Interviewer: What surface does this binder cover?

Designer: A patch of strands and loops, with neighbouring helices, on a pyridoxamine 5'-phosphate oxidase-related FMN-binding protein from Saccharopolyspora erythraea. It mixes hydrophobic and charged side chains. All the structures and binding effects here are computed, not measured.

Interviewer: The target sequence is: MDKVTRILADSRYLLLTTFRRNGKPVPTPVWVVGDGGSLAVWSDAESGKVKRIRREPGVELAPCDALGNPRGEPVRGRATVLDPFELERVQRLLTRKYGLAGRAYLAANRLRRDRPEMVAVSITVGG

The starting minibinder, of 90 residues, is: MEEEREEERRRIRRVFDRLLSDFLDIVAPLVREYYGFDEERIKRAKEKIRKEARELRAILENNPDAVPDDDSLKSRFNQYLFDRIPEILE

In silico complex, binder last:
Amino acid sequence: MDKVTRILADSRYLLLTTFRRNGKPVPTPVWVVGDGGSLAVWSDAESGKVKRIRREPGVELAPCDALGNPRGEPVRGRATVLDPFELERVQRLLTRKYGLAGRAYLAANRLRRDRPEMVAVSITVGG
Amino acid sequence: MEEEREEERRRIRRVFDRLLSDFLDIVAPLVREYYGFDEERIKRAKEKIRKEARELRAILENNPDAVPDDDSLKSRFNQYLFDRIPEILE
């Protein structure tokens, strides 16, 4: 139903903007998938964007290219880090959308020596 | 400030080169398992990835506001290269 959420979910990349304590925006292009009436993103649990979301769930969202150049006006959203049990579901959605590239990315995280812990982030437009 | 922009370019170069080195260490098992490459193709794959990565690094060095911290840089590195791998390896 929500047209804006569908447009964002169908975009190859989402420009996800999180905010520092002083209000300074930090834009990051991310892979994105539709998840029911919301969006889902997969990210490193120790990343700055996840830390910023835990403190300040208000975000800005726009479609973008691979380099993060926005392709539309940003909209407001609200981001929530999902329970670890949701991670496998979100990973399946992402591999369905991104195919072999998605499966390779998941495999690369297992092959890396530090093996980063990952989380899923749910994003609703509006918020 | 010109000094701040040069410091940002140095940060981008340093972090990016570290990310690339770490990625190249896993390219062989990754492309062997998921793309079925033999050793000669793996060697060529690493060269193509290095070339593509150098181009991305140059773009980011010329636009440091796109990568204001190390997390945003890591995100752009991973998303760009992984999405481009099938095309790079053709």
């Amino acid at each position: 139903m929500d047209k804006v959420t569908r447009i964002l979910a169908d975009s190859r990349y989402l420009l996800l903007t999180t905010f520092r304590r002083n209000g300074k925006p930090v834009p990051t292009p991310v892979w994105v998938v539709g998840d029911g009436g919301s969006l889902a993103v997969w990210s490193d649990a120790e990343s700055g964007k996840v830390k910023r979301i835990r403190r300040e769930p208000g975000v800005e969202l726009a479609p973008c290219d691979a380099l993060g150049n926005p392709r539309g006006e940003p909209v407001r959203g609200r981001a929530t880090v999902l329970d670890p049990f949701e991670l496998e579901r979100v990973q399946r959605l992402l591999t369905r959308k991104y195919g072999l590239a998605g499966r390779a990315y998941l495999a690369a995280n297992r092959l890396r020596r530090d093996r980063p812990e990952m989380v899923a982030v749910s994003i609703t437009v509006g918020g | 400030m010109e000094e701040e922009r040069e410091e940002e370019r140095r940060r981008i170069r340093r972090v990016f080169d570290r990310l690339l080195s770490d990625f190249l260490d896993i390219v062989a098992p990754l492309v062997r398992e998921y793309y079925g490459f033999d050793e000669e193709r793996i060697k060529r794959a690493k060269e193509k990835i290095r070339k593509e990565a150098r181009e991305l690094r140059a773009i980011l060095e010329n636009n440091p506001d796109a990568v204001p911290d190390d997390d945003s840089l890591k995100s752009r590195f991973n998303q760009y290269l992984f999405d481009r791998i099938p095309e790079i390896l053709e």

Binder Asp71 lies against target Ser47 and Gly48 and forms salt bridges with Lys49 and Arg52. If D71S were made, would binding suffer?

Designer: No, it is predicted to hold steady, so the start remains the running best. Serine hydrogen bonds to the target's Gly48 backbone, and binder Lys74 gains a salt bridge to target Asp114, perhaps offsetting the lost charge pairs.

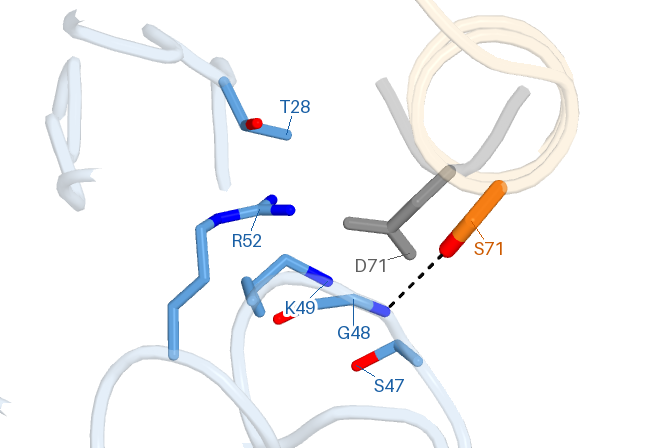
D71S is shown by target Gly48, Lys49 and Arg52, with the old side chain gray, the new one orange and target residues blue. Each close-up shows one of several predicted models, with close polar atoms joined by dashes; the text counts only contacts that most of the models share.

Interviewer: Binder Ile26 rests on target Ala108, Leu111 and Arg112, while binder Ser75 grazes target Thr28 and Pro29. How would I26V+S75K fare?

Designer: Likely far worse than the running best, and no reliable pose emerges. Lysine may crowd the target's strand, but the two replacements can't be judged separately.

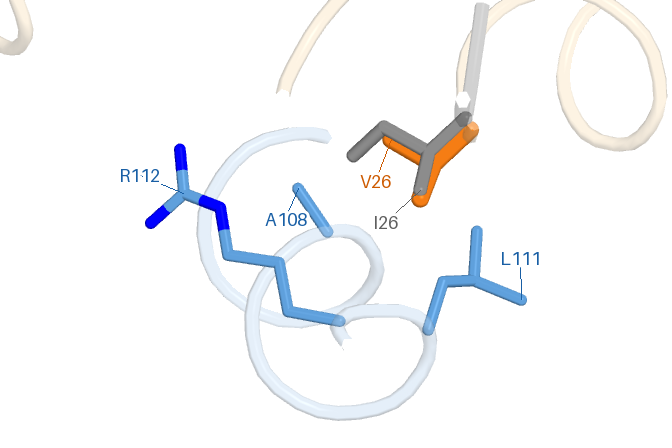
I26V, laid onto the earlier design's pose, appears beside target Ala108, Leu111 and Arg112.

Interviewer: Binder Asp69 pairs with target Arg52, and binder Phe82 nestles among target Trp31, Ala104, Tyr105 and Ala108. Which binds more tightly, D69Q+F82L or the running best?

Designer: The running best, by a wide predicted margin. The variant can't be placed with confidence. Losing the salt bridge, the aromatic ring or both could be responsible.

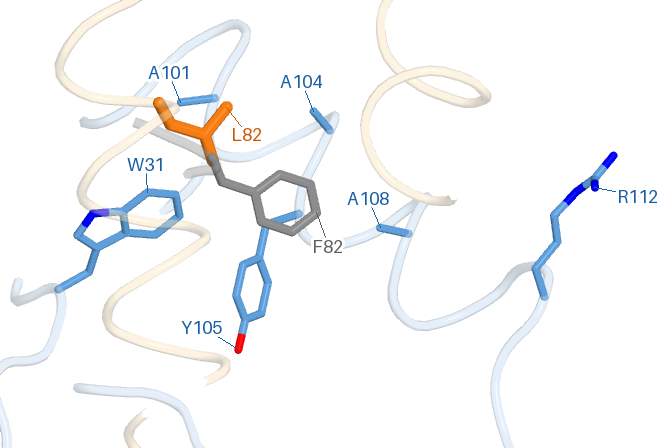
F82L is shown among target Trp31, Ala104, Tyr105 and Ala108.

Interviewer: In the binder's second helix, Leu56 brushes target Leu67 and Ile59 presses against it. What's the verdict on L56F+I59S?

Designer: Unfavourable, with weaker predicted binding and an uncertain pose. Serine may remove hydrophobic cover from that leucine, or phenylalanine may fit poorly.

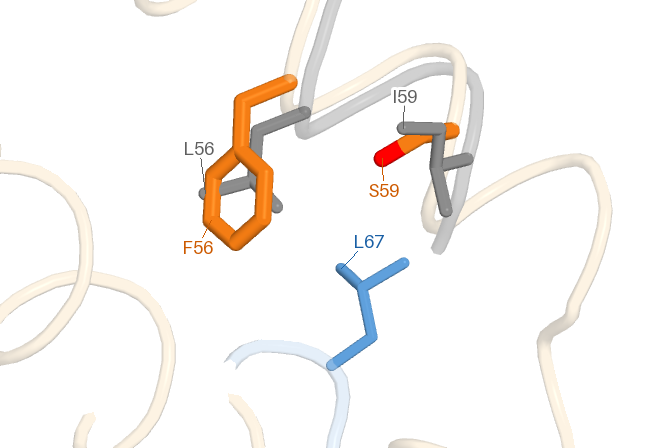
L56F+I59S is shown with target Leu67.

Interviewer: Binder Lys74, in the third helix, forms a salt bridge with target Asp44. Does K74Y make the binder less effective?

Designer: Yes, in the prediction. No dependable arrangement emerges, but tyrosine lacks the positive charge that complements the aspartate, a plausible cause.

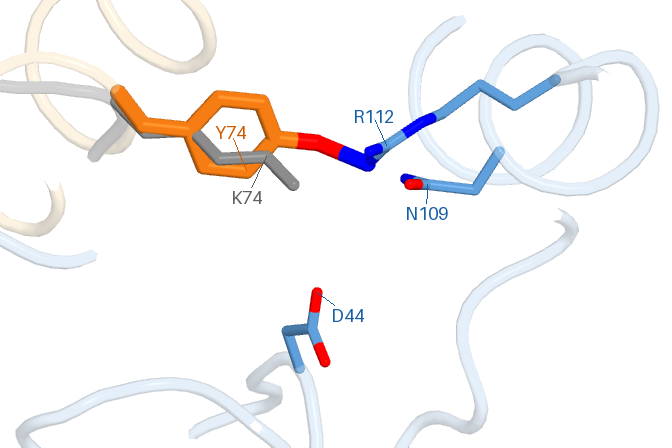
K74Y appears near target Asp44, Asn109 and Arg112.

Interviewer: The binder's own Pro29, in its first helix, touches target Leu111. Would binding suffer with P29R?

Designer: No, predicted binding improves greatly, and this design becomes the running best. Arginine keeps that contact and hydrogen bonds to the leucine's backbone. Binder Ile85 and Pro86 now reach target Ala104 and Leu100 respectively, while binder Tyr34 and Tyr35 lose contacts. The new bond may help, as may relieving the helix of a proline.

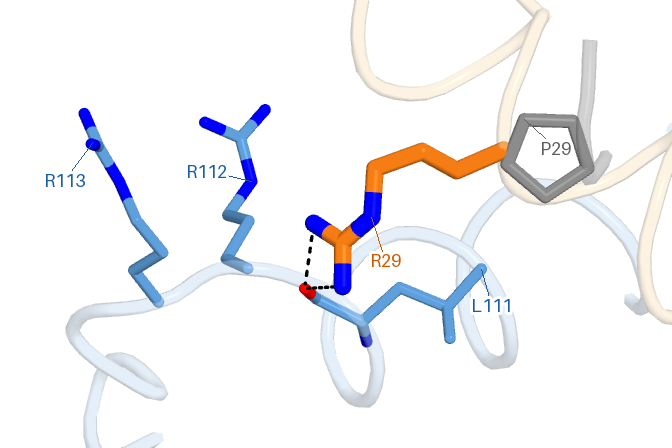
P29R is shown beside target Leu111, Arg112 and Arg113.

Interviewer: Binder Arg76 lies on target Pro29 and hydrogen bonds to the Leu67 backbone, and binder Phe82 sits between target Trp31 and a helix. How would R76V+F82H fare?

Designer: Likely worse than the running best. Valine keeps the proline contact without the hydrogen bond, and histidine no longer reaches target Ala108. A smaller, more polar ring may suit that hydrophobic site less well, though either replacement could contribute.

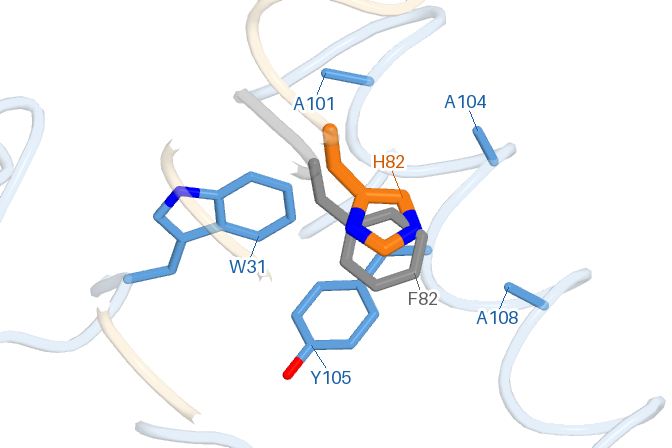
F82H appears among target Trp31, Ala104, Tyr105 and Ala108.

Interviewer: R76I alone replaces that same arginine beside target Pro29 and Leu67. Which binds more tightly, this design or the running best?

Designer: The R76I variant is predicted to, and it is carried forward alongside P29R. Isoleucine lies against both residues, suggesting that a branched hydrocarbon suits this nonpolar spot. Hydrogen bonds also appear from binder Ser72 to target Pro27 and Thr28, and from binder Gln79 to the target's Pro29 backbone.

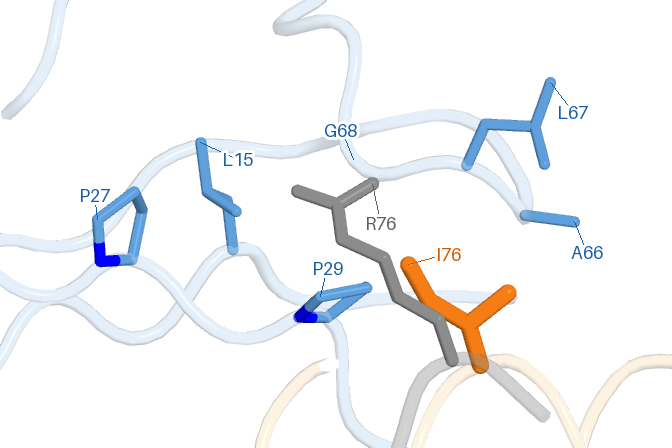
R76I is shown with target Pro27, Pro29 and Leu67.

Interviewer: Binder Leu56 and Ala66, the latter in a loop, only skim target Leu67. What's the verdict on L56Y+A66L?

Designer: Strongly unfavourable, with much weaker computed binding. Tyrosine makes fuller contact with target Leu67, while the new leucine stays peripheral. Binder Asn78 loses its hydrogen bond to target Tyr105, and binder Gln79 switches partners. The added bulk may shift the third helix, but the contacts don't clearly explain so large a drop.

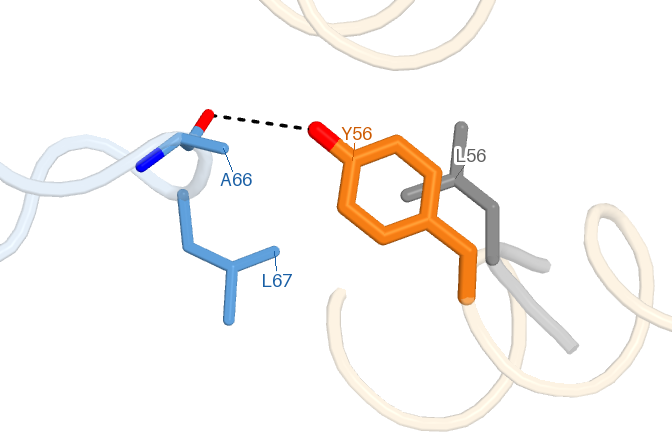
L56Y appears beside target Ala66 and Leu67.

Interviewer: Binder Phe82 has its ring against target Trp31 and the helix carrying Tyr105. Does F82A make the binder less effective?

Designer: Yes, far less, as modelled. Alanine still touches those two aromatic residues but misses target Ala104 and Ala108. With only one replacement, this points to the ring filling space that a methyl group can't.

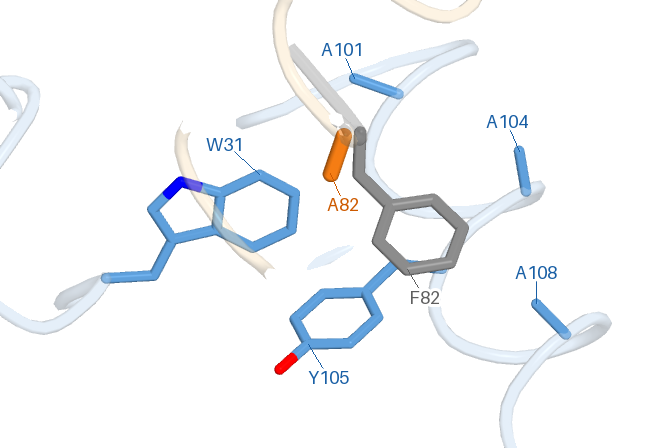
F82A is shown among target Trp31, Ala104, Tyr105 and Ala108.

Interviewer: Binder Ser72 hydrogen bonds to target Thr28 and the Pro27 backbone. If S72A were made, would binding suffer?

Designer: No, it is expected to hold steady, and serine stays. Alanine gives up those bonds, while binder Pro68 settles onto target Val26. The bonds may bring little net benefit, since water can satisfy the same groups.

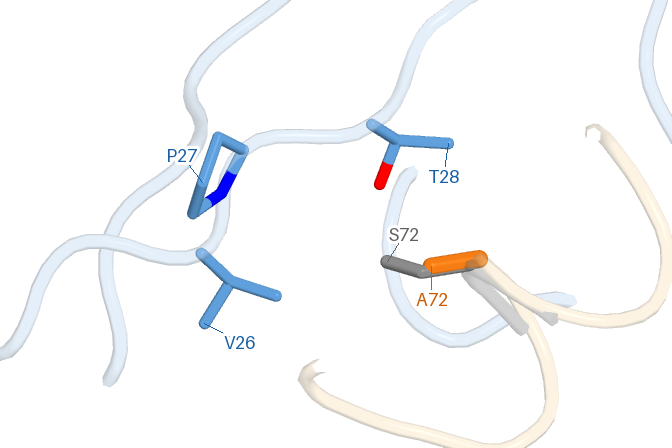
S72A appears next to target Val26, Pro27 and Thr28.

Interviewer: Binder Asp71 pairs with target Lys49, and binder Lys74 pairs with target Asp44 while lying near the like-charged Arg112. How would D71Y+K74S fare?

Designer: Likely worse than the running best. Tyrosine leans on target Glu46 and Ser47, and serine finds no lasting contact. Losing both charge pairs probably hurts. The earlier tolerance of D71S casts suspicion on the missing lysine, but tyrosine's bulk could matter too.

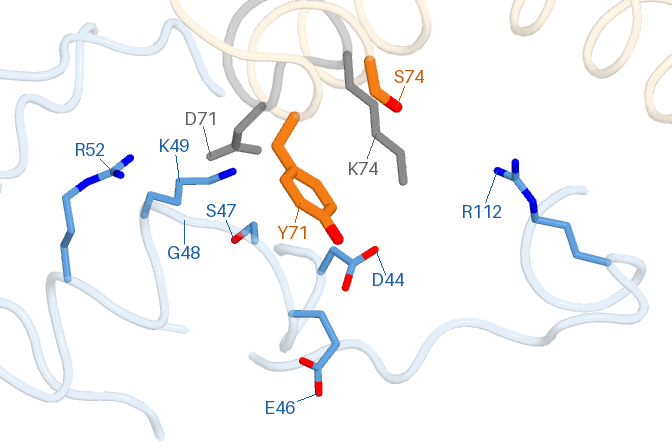
D71Y+K74S is shown with target Asp44, Glu46, Ser47 and Lys49.

Interviewer: Binder Pro86 rests on target Leu100. Which binds more tightly, P86T or the running best?

Designer: Neither; the predictions look equivalent, so proline stays. Threonine hardly reaches the leucine, which suggests that this edge contact contributes little.

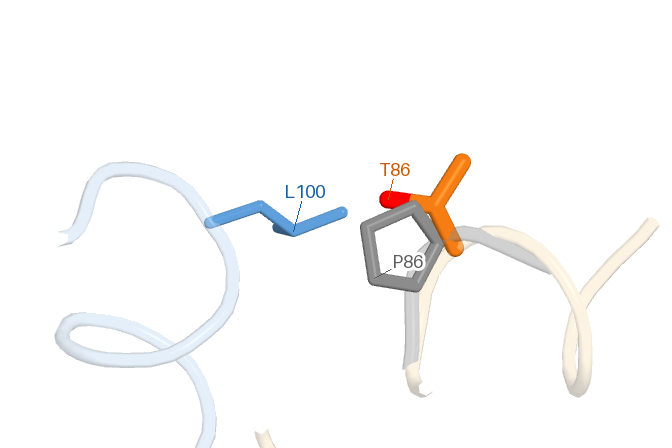
P86T appears beside target Leu100.

Interviewer: Binder Ser75 lightly touches target Thr28, Pro29 and Lys49. Binder Asp83 pairs with target Arg12 and hydrogen bonds to Tyr13. What's the verdict on S75T+D83E?

Designer: Favourable: predicted binding improves, and both replacements join the running best. Threonine fits against target Thr28 and hydrogen bonds to Lys49. Glutamate keeps aspartate's partners, adds a hydrogen bond to target Trp31 and lies against both Tyr13 and Trp31, although binder Phe82 loses its contact with that tryptophan. The extra methyl and the longer reach may each close a gap, but neither can be credited alone.

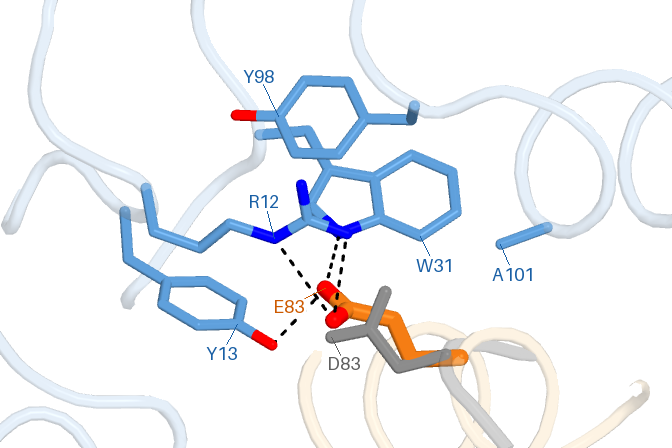
D83E is shown with target Arg12, Tyr13 and Trp31.

Interviewer: Binder Ile26 still contacts target Ala108, Leu111 and Arg112. Does I26T make the binder less effective?

Designer: No, it is modelled as about equally effective, and isoleucine stays. Threonine loses target Leu111, but binder Asp25 pairs with target Arg113 and binder Asn78 bonds to target Arg112, possibly compensating. This tolerance hints that lysine is the larger problem in I26V+S75K, though that design has a different background.

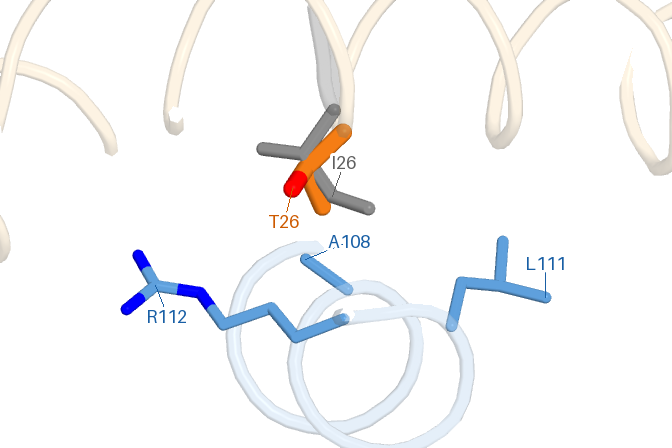
I26T appears beside target Ala108, Leu111 and Arg112.

Interviewer: Binder Phe82 now lies on target Ala104, Tyr105 and Ala108. Would binding suffer with F82Y?

Designer: No, predicted binding holds steady, and phenylalanine is retained. Tyrosine touches the same residues, so the ring seems to do the work and the hydroxyl is simply accommodated.

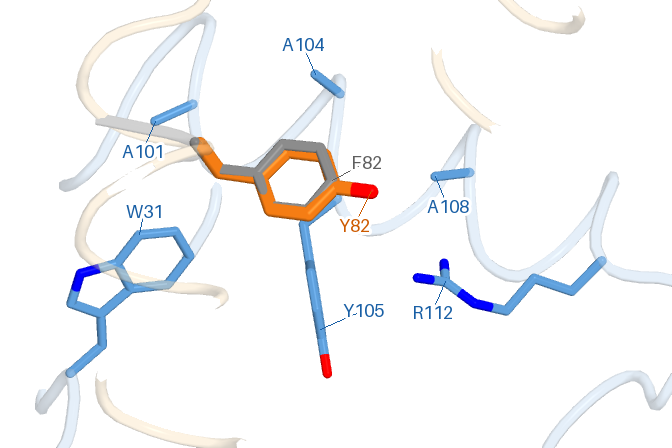
F82Y is shown among target Trp31, Ala104, Tyr105 and Ala108.

Interviewer: Were the binder to carry F82K, replacing that ring against the same target helix, how would it fare?

Designer: Likely far worse than the running best, with no trustworthy pose. Lysine presumably puts a charge on a hydrophobic surface while removing the broad ring that covers it.

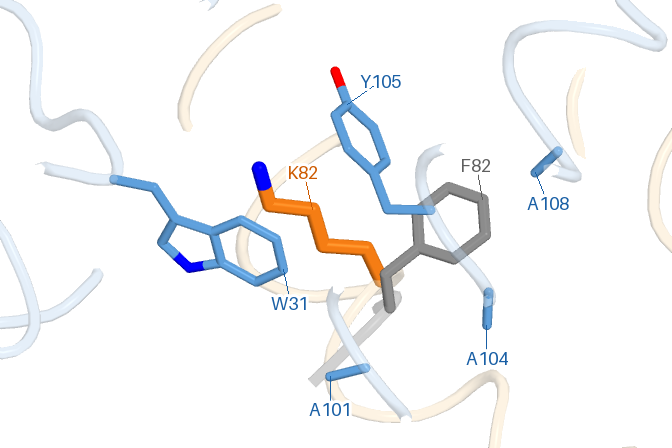
F82K appears among target Trp31, Ala104, Tyr105 and Ala108.

Interviewer: Which design comes out best overall?

Designer: The one carrying P29R+S75T+R76I+D83E. It is predicted to bind far better than the start, and its modelled interface is confident.

Its sequence is: MEEEREEERRRIRRVFDRLLSDFLDIVARLVREYYGFDEERIKRAKEKIRKEARELRAILENNPDAVPDDDSLKTIFNQYLFERIPEILE

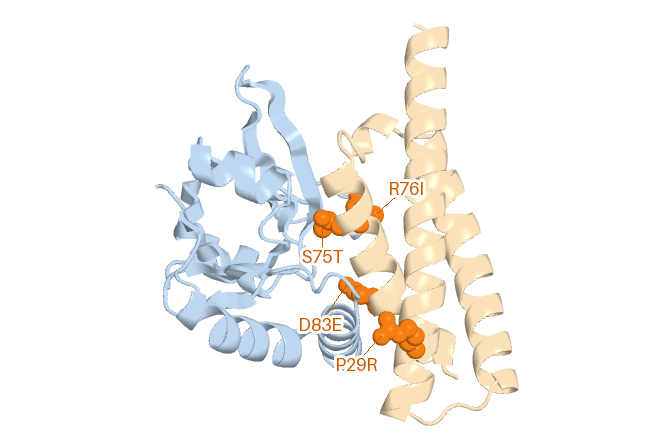
The whole final complex has the target in pale blue and the binder in pale orange, with the side chains of P29R+S75T+R76I+D83E as orange spheres.

Interviewer: So what does this target want from a binder?

Designer: The predictions favour an interface carried mainly by the binder's third helix. They prefer phenylalanine or tyrosine at binder position 82, against target Ala104, Tyr105 and Ala108, and hydrophobic isoleucine at 76, over target Pro29. Threonine at 75 and glutamate at 83 are favoured together, the first meeting target Thr28 and Lys49, the second target Arg12, Tyr13 and Trp31. Lysine at 74 seems worth keeping opposite target Asp44. In the binder's first helix, arginine at 29 is strongly preferred to proline beside target Leu111.

There is latitude for the smaller or similarly sized residues tried singly at binder positions 26, 71, 72 and 86. The predictions argue against a tiny or positively charged side chain at 82, and against removing the charge at 74. More tentatively, since the evidence comes from paired replacements, they discourage lysine at 75 and aromatic bulk at 56, next to target Leu67.